Fitting a nanobody to the side of a four-helix bundle

A site where helices meet loops poses a mixed chemical problem: a binder must cover nonpolar side chains while accommodating charges and exposed backbone that would otherwise interact with water. The target here, a four-helix bundle protein from Fulvivirga sedimenti (possibly one domain of it), presented such a site. All structures and binding outcomes below were computed, and none was measured in an experiment.

Target sequence: MIEDKSLVGIKAKEFAIAAVRVYKNELLTKKEFIMSKQFLRSSTSIGANISEATGSYSRKDFSNKISIAYKEARESLYWLDLLHETGYITQTDFKALQETLVQINKMLFAILRSTHFGKAENKSTTDY

Starting nanobody: EVQLVESGGGLVQAGGSLRLSCVASGITISSNVLAWYRQPPGNERDWVATIAGTIIAYADSVKGRFTVSRDNAKNTLYLQMNSLEPEDTATYYCWDANNEIWGQGTLVTVSS

Modelled complex:
């Protein structure tokens, strides 16, 4: 039996749960309240936007919702890295969260491509 | 080597149904982002549907008539097409977004 661990919605929820636990166990106890709020907002928004995409009624709406989730995942990686580099998150928790987030980013990018194959960005690439 | 092989196409009357299959090898279908595309005669390939785990999205023109599913044990992606219209006439392709691999396609002709 092969469970689909690459299901982006499942992974995004797992990530959000882990982010909340890291907030409670490491960030809140160290009284870090500013970067933590940004991290938690972006981390929980990933799954919310993926969930909204499942209710989409157009290709554009679907792609927009997935694109927002992708941006939130990339923002979460930024805050995660910053919180780790400033000593608020342990190496073990950082690596686990980072690994999950990379998987989420890969899946979201693949989903975006799956709706746009063969259509070049309507942008000249001859600049610079 | 990753391969995708579509089958199940054919001639069908308007209002009819067909089920297309896409058998994958070299990948695990349940872990990848897969899509159905179609290319009407003389036109570009158009997106039909995407499946990524439990996320399934459809193009407006097929919503409510087409259903994507998969059988993980057979490593097979399906497209159930109901209430077919002549505008659904196309070569249907499955596509693996993770590896950027196309199948060879299967022709569906819907006659009025």
């Amino acid at each position: 039996m092969i469970e689909d661990k690459s299901l982006v919605g499942i992974k995004a929820k797992e990530f959000a749960i882990a982010a909340v636990r890291v907030y409670k166990n490491e960030l809140l106890t160290k009284k870090e309240f500013i970067m933590s709020k940004q991290f938690l907002r972006s981390s929980t928004s990933i799954g919310a936007n993926i969930s909204e995409a499942t209710g989409s009624y157009s290709r554009k709406d679907f792609s927009n919702k997935i694109s927002i989730a992708y941006k939130e995942a990339r923002e979460s990686l930024y805050w995660l890295d910053l919180l780790h580099e400033t000593g608020y998150i342990t190496q073990t928790d950082f690596k686990a969260l980072q690994e999950t987030l990379v998987q989420i980013n890969k899946m979201l990018f693949a989903i975006l491509r799956s709706t746009h194959f063969g259509k070049a960005e309507n942008k000249s690439t001859t600049d610079y | 080597e990753v391969q995708l092989v579509e089958s199940g196409g054919g001639l069908v009357q308007a209002g009819g149904s067909l089920r297309l299959s896409c058998v994958a090898s070299g990948i695990t279908i349940s872990s990848n982002v897969l899509a159905w595309y179609r290319q009407p005669p003389g036109n570009e390939r158009d997106w039909v549907a995407t499946i990524a785990g439990t996320i399934i999205a459809y193009a407006d023109s097929v919503k409510g008539r087409f259903t994507v599913s998969r059988d993980n044990a057979k490593n097979t992606l399906y497209l159930q097409m109901n209430s077919l219209e002549p505008e659904d006439t196309a070569t249907y392709y499955c596509w693996d977004a993770n590896n950027e691999i196309w199948g060879q396609g299967t022709l569906v002709t819907v006659s009025s």

Residues were numbered sequentially along each chain, not by an antibody scheme. In the starting model, all three binding loops (CDR1 to CDR3) met the target. Binder Tyr37, Trp47, Trp95 and Trp102 surrounded the target stretch from Arg113 to Phe117, and binder Arg70 formed a salt bridge with target Asp4. Each variant was made from, and compared with, the best design so far.

The first variant carried V33H in CDR1, where valine rested against target Ala110 and Ile111. It came out far behind in the prediction, with no reliable binding position. Histidine was probably too large or too polar for this nonpolar patch of helix.

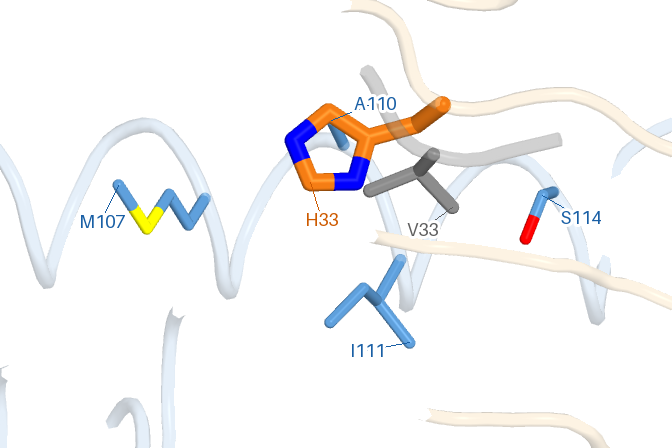
V33H near target Met107, Ala110, Ile111 and Ser114, with the old side chain gray, the new one orange and target residues blue. The close-ups each come from a single predicted structure, whose polar contacts are dashed; a bond that most other predictions lack is treated as absent in the text.

The next variant combined T54I and I55R in CDR2. Binder Thr54 had no steady partner, whereas Ile55 lay against target Ile50, Thr54 and Phe62. The pair was predicted to be very harmful, and the complex became uncertain. Placing a charge in a largely nonpolar site was a plausible cause, although neither substitution was tested alone.

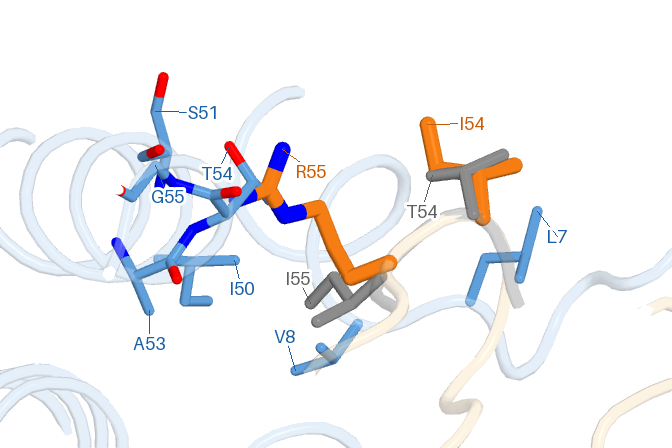
I55R and T54I laid onto the earlier design's pose, near target Leu7, Val8, Ile50 and Thr54.

V33E was then paired with A57S, changing the valine beside target Ala110 and Ile111 and a CDR2 alanine touching target Phe62. This variant fell far behind in the prediction and could not be placed with confidence. Both substitutions brought polar groups to nonpolar contacts, where they may have shed water without gaining partners.

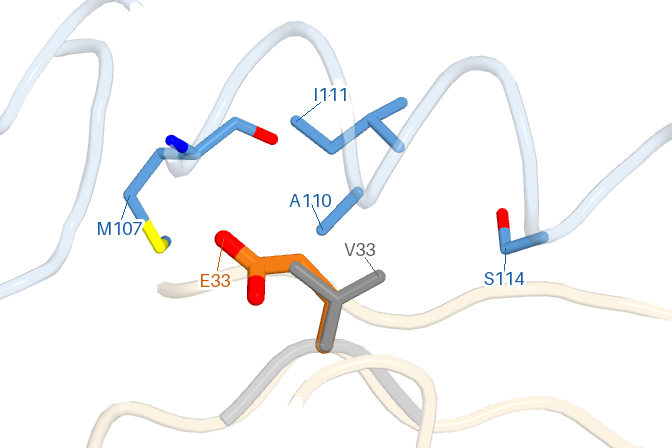
V33E laid onto the earlier design's pose, near target Met107, Ala110, Ile111 and Ser114.

In CDR3, N98L replaced an asparagine that only grazed target Ala110 and Arg113. The substitution was predicted to be helpful and was carried forward. Leucine packed against target Lys106 and Ala110. Lysine has a long hydrocarbon stem beneath its charge, and this stem and the alanine methyl group probably suited leucine better than a polar amide.

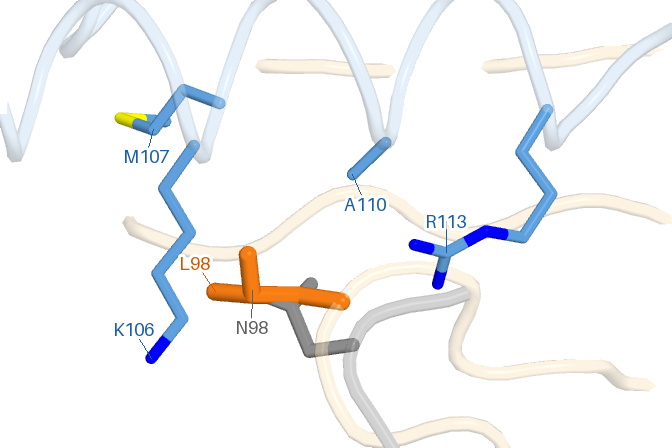
N98L near target Lys106, Met107, Ala110 and Arg113.

A52G removed the methyl group with which this CDR2 residue touched target Ile111. The variant came out far behind the Leu98 design in the prediction, and no dependable arrangement emerged. Glycine may have left a gap at the interface, loosened the loop, or both.

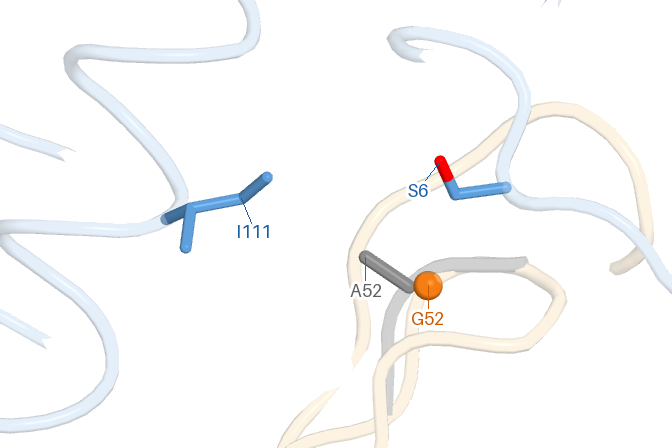
A52G near target Ser6 and Ile111.

Two CDR1 substitutions, I29L and S31N, came together. Binder Ile29 made no lasting target contact, and Ser31 brushed target Leu7 and Met107. The pair was predicted to be harmless but offered no advantage and was not kept. Leu29 still had no steady partner. Asn31 settled against target Leu7, while binder Ile55 lost contact with target Thr54, so gain and loss may have cancelled.

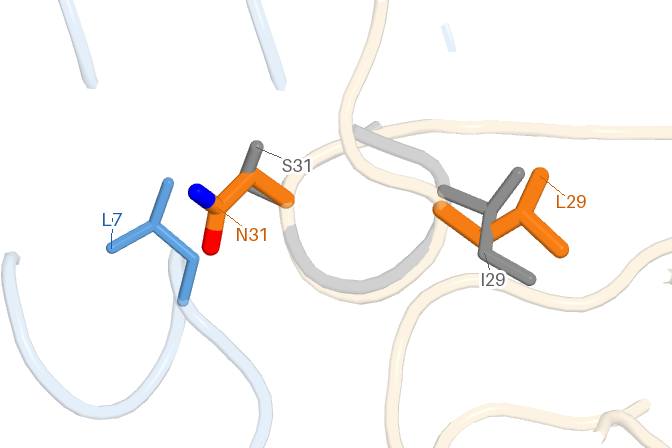
S31N and I29L with target Leu7.

T50A and A97I both altered neighbors of target Ser114. Binder Thr50 hydrogen-bonded to that serine, while Ala97 touched it and target Ala110, and bonded through its backbone to target Arg113. Together they were predicted to be strongly harmful, leaving the binding position unresolved. The missing hydroxyl or crowding by isoleucine could have been responsible.

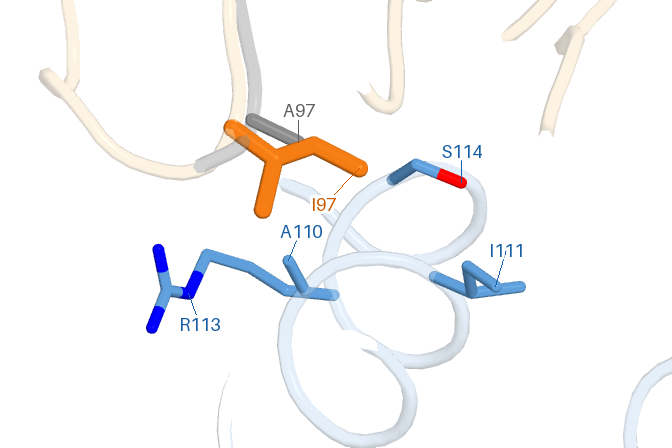
A97I laid onto the earlier design's pose, near target Ala110, Ile111, Arg113 and Ser114.

Another variant joined G53R, at a CDR2 glycine lightly touching target Ser6, with L98G, at the leucine against target Lys106 and Ala110. The prediction put it far behind, without a credible complex. It gave up the leucine side chain, and arginine may also have disturbed a loop shape that needed glycine.

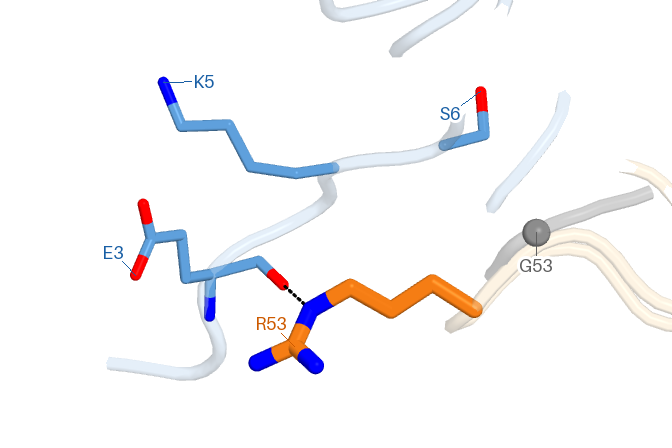
G53R near target Glu3, Lys5 and Ser6.

V33N and T54Y changed the valine on target Ala110 and Ile111 and a threonine that now leaned on target Lys5. The combination was predicted to be very harmful, and its contacts could not be assigned. As with histidine and glutamate, polarity at binder position 33 was a likely problem, though the tyrosine may have contributed.

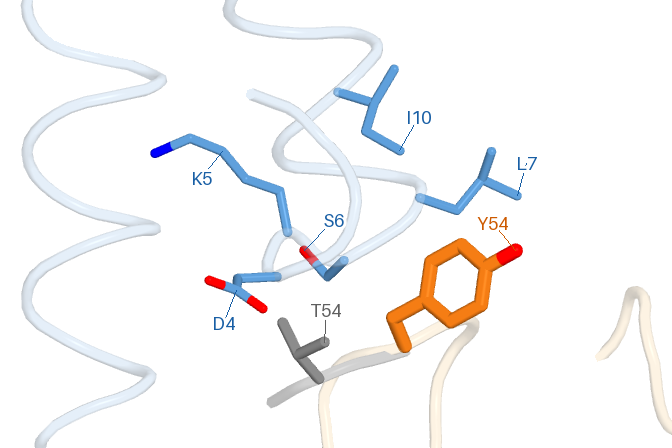
T54Y near target Asp4, Lys5, Ser6, Leu7 and Ile10.

A52L enlarged the binder alanine beside target Ile111. This variant came out far behind in the prediction, with no well-defined placement. Since glycine had also fared badly, the position appeared to need a small side chain and to lack room for a large one.

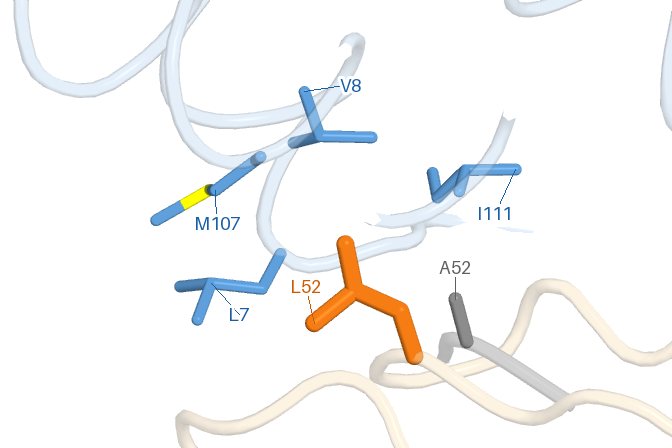
A52L near target Leu7, Val8, Met107 and Ile111.

I55H and A57Y introduced rings at two binder positions touching target Phe62, with Ile55 also meeting target Ser6 and Thr54 at this stage. They were predicted to be severely harmful, and the model settled on no trustworthy orientation. Rings can stack on phenylalanine, but these may have lacked the space to do so.

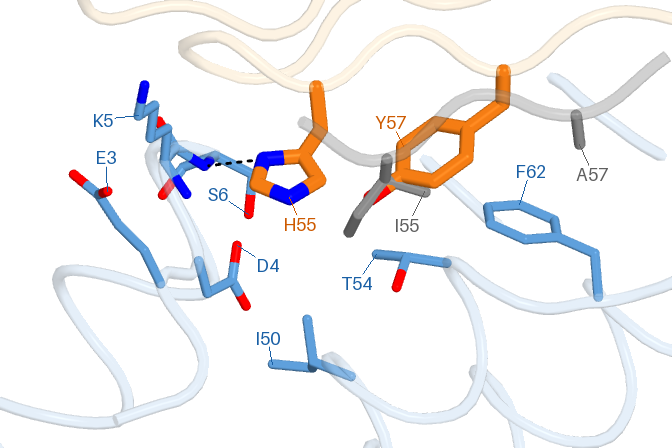
I55H and A57Y near target Ser6, Ile50, Thr54 and Phe62.

Y58G replaced a CDR2 tyrosine with no steady target contact, and the accompanying A97Y replaced the alanine against target Ala110 and Ser114. In the prediction the variant finished far behind, its interface uncertain. The new tyrosine may have collided with the helix, while removing the old one may have destabilized the nanobody itself.

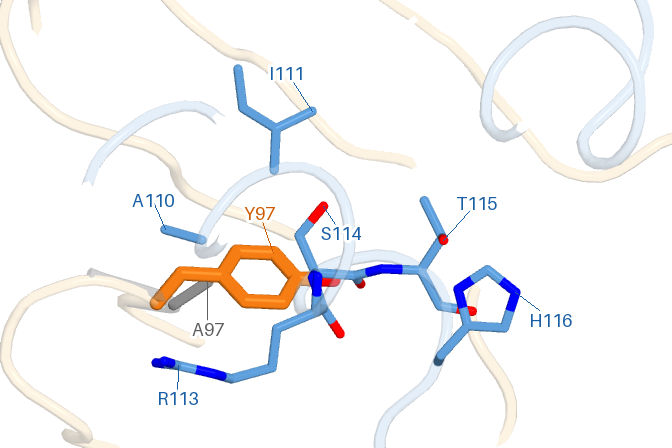
A97Y laid onto the earlier design's pose, near target Ala110, Arg113, Ser114 and His116.

S31T and G53R altered two light contacts, the serine's with target Leu7 and Met107 and the glycine's with target Ser6. The pair was predicted to be very harmful and gave no reliable complex. Suspicion fell on the arginine, shared with an earlier poor variant, although it was never isolated.

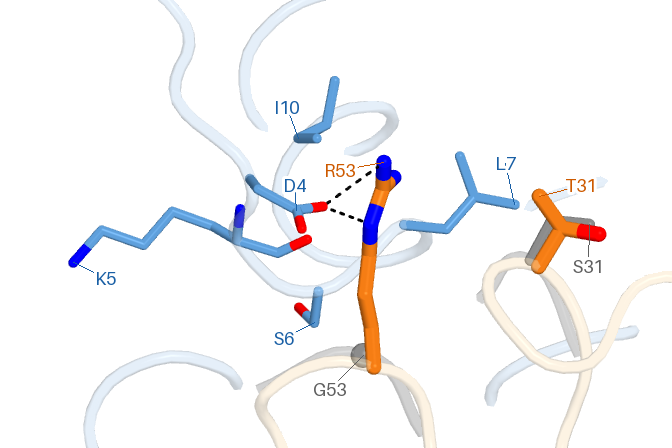
G53R and S31T near target Asp4, Lys5, Ser6, Leu7 and Ile10.

I55Y was combined with A97D. The isoleucine had touched target Ser6, Thr54 and Phe62, and the alanine target Ala110 and Ser114. This variant trailed far behind in the prediction, with its placement in doubt. Aspartate might in principle pair with nearby target Arg113, but burying its charge or accommodating the tyrosine probably cost more.

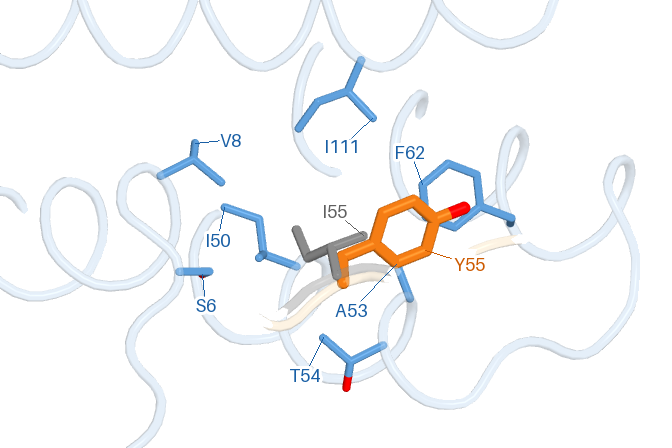
I55Y laid onto the earlier design's pose, near target Ser6, Ile50, Thr54 and Phe62.

A57W and A97I added nonpolar surface at the alanines facing target Phe62 and target Ala110 and Ser114, respectively. They were predicted to be highly harmful, and no convincing binding mode remained. Because both positions stayed hydrophobic, size was a likelier explanation than polarity.

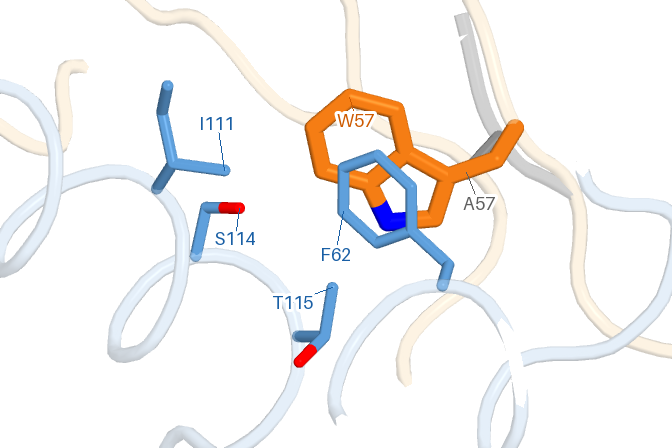
A57W laid onto the earlier design's pose, near target Phe62, Ile111, Ser114 and Thr115.

A35L in CDR1 and G53N in CDR2 replaced residues that skimmed target Ser114 and Ser6, respectively. The variant came out far behind in the prediction and lacked a dependable position on the target. Those faint contacts did not explain the result, though either small residue may have helped preserve the binder's shape.

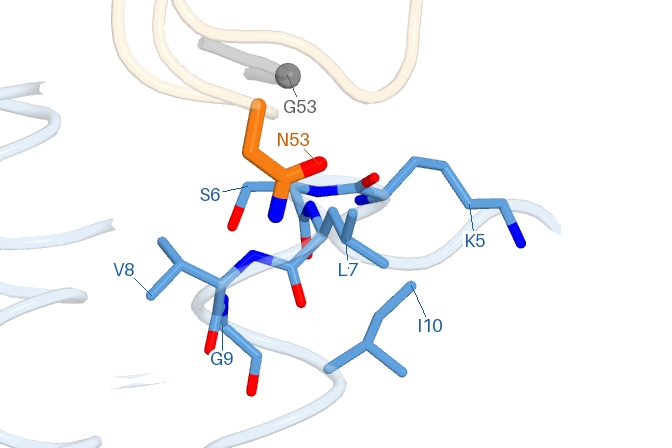
G53N laid onto the earlier design's pose, near target Lys5, Ser6, Leu7 and Val8.

S30L and T54D changed a CDR1 serine without a steady partner and the CDR2 threonine against target Lys5. This variant came out ahead in the prediction, and both substitutions were kept. Leu30 lay against target Glu3 and Asp4. Asp54 retained the Lys5 contact, hydrogen-bonded to the backbone of target Ser6 and made a backbone-to-backbone hydrogen bond with target Asp4. Binder Ala97 lost its contact with target Ala110, but closer engagement of the target's N-terminal loop apparently outweighed this. Neither substitution could be credited alone.

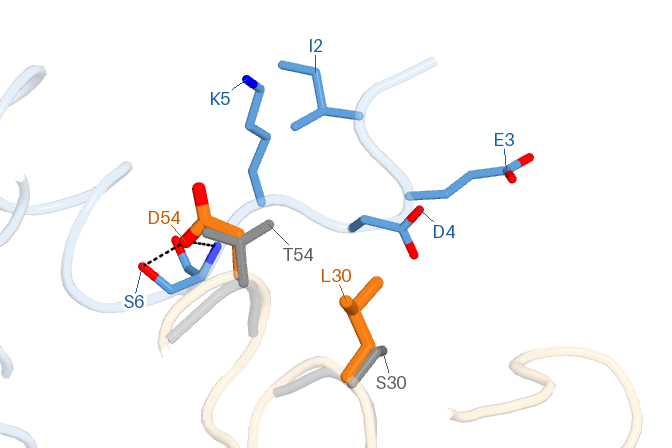
T54D and S30L near target Ile2, Glu3, Asp4, Lys5 and Ser6.

S31R and E100D were made on that design. Binder Ser31 grazed target Leu7 and Met107, while Glu100 in CDR3 lay along target Arg113 and formed a salt bridge with it. The pair was predicted to be helpful and was retained. Yet Arg31 only brushed target Leu7, and the shorter Asp100 scarcely reached target Arg113, losing the salt bridge. The contacts did not explain the gain.

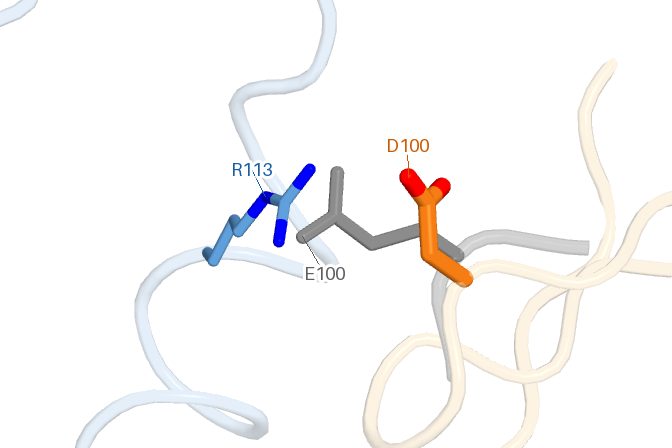
E100D beside target Arg113.

The best design overall therefore carried S30L, S31R, T54D, N98L and E100D. It came out far ahead of the starting nanobody in the prediction, although its interface was modelled with only moderate confidence. In this model, binder Asp54 also formed a salt bridge with target Lys5.

Final nanobody: EVQLVESGGGLVQAGGSLRLSCVASGITILRNVLAWYRQPPGNERDWVATIAGDIIAYADSVKGRFTVSRDNAKNTLYLQMNSLEPEDTATYYCWDALNDIWGQGTLVTVSS

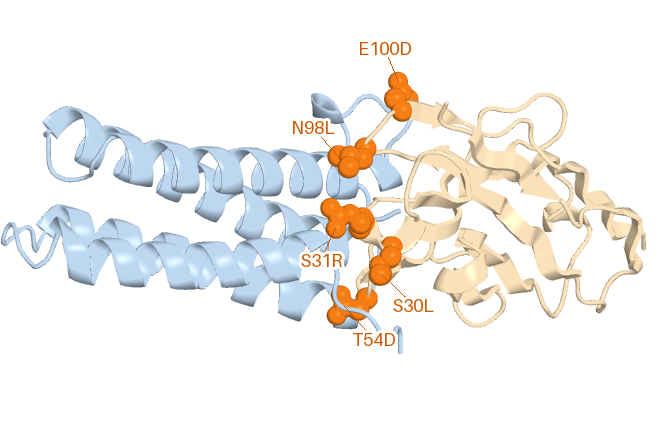
The whole final complex, with the target pale blue, the binder pale orange and side chains that differ from the start as orange spheres.

Taken together, the predictions favored a close-fitting center of small or aliphatic binder side chains: Val33 and Ala52 against target Ile111, Ile55 and Ala57 against target Phe62, and Ala97 and the hydroxyl of Thr50 at target Ser114. The aromatic binder residues Tyr37, Trp47, Trp95 and Trp102 carried much of the remaining modelled interface, though they were never varied. At the rim, the predictions favored leucine at binder position 98 against target Lys106 and Ala110, Leu30 together with Asp54 along the target's N-terminal loop, and, for unclear reasons, Arg31 together with Asp100.

The predictions disfavored polar replacements for binder Val33, either shrinking or enlarging Ala52, replacing Gly53, and adding bulk or charge at positions 55, 57 and 97. Of these, only positions 33 and 52 were tested by single substitutions, so the other warnings were less certain. The favored binder kept its compact center intact and added packing and hydrogen bonds around the edge.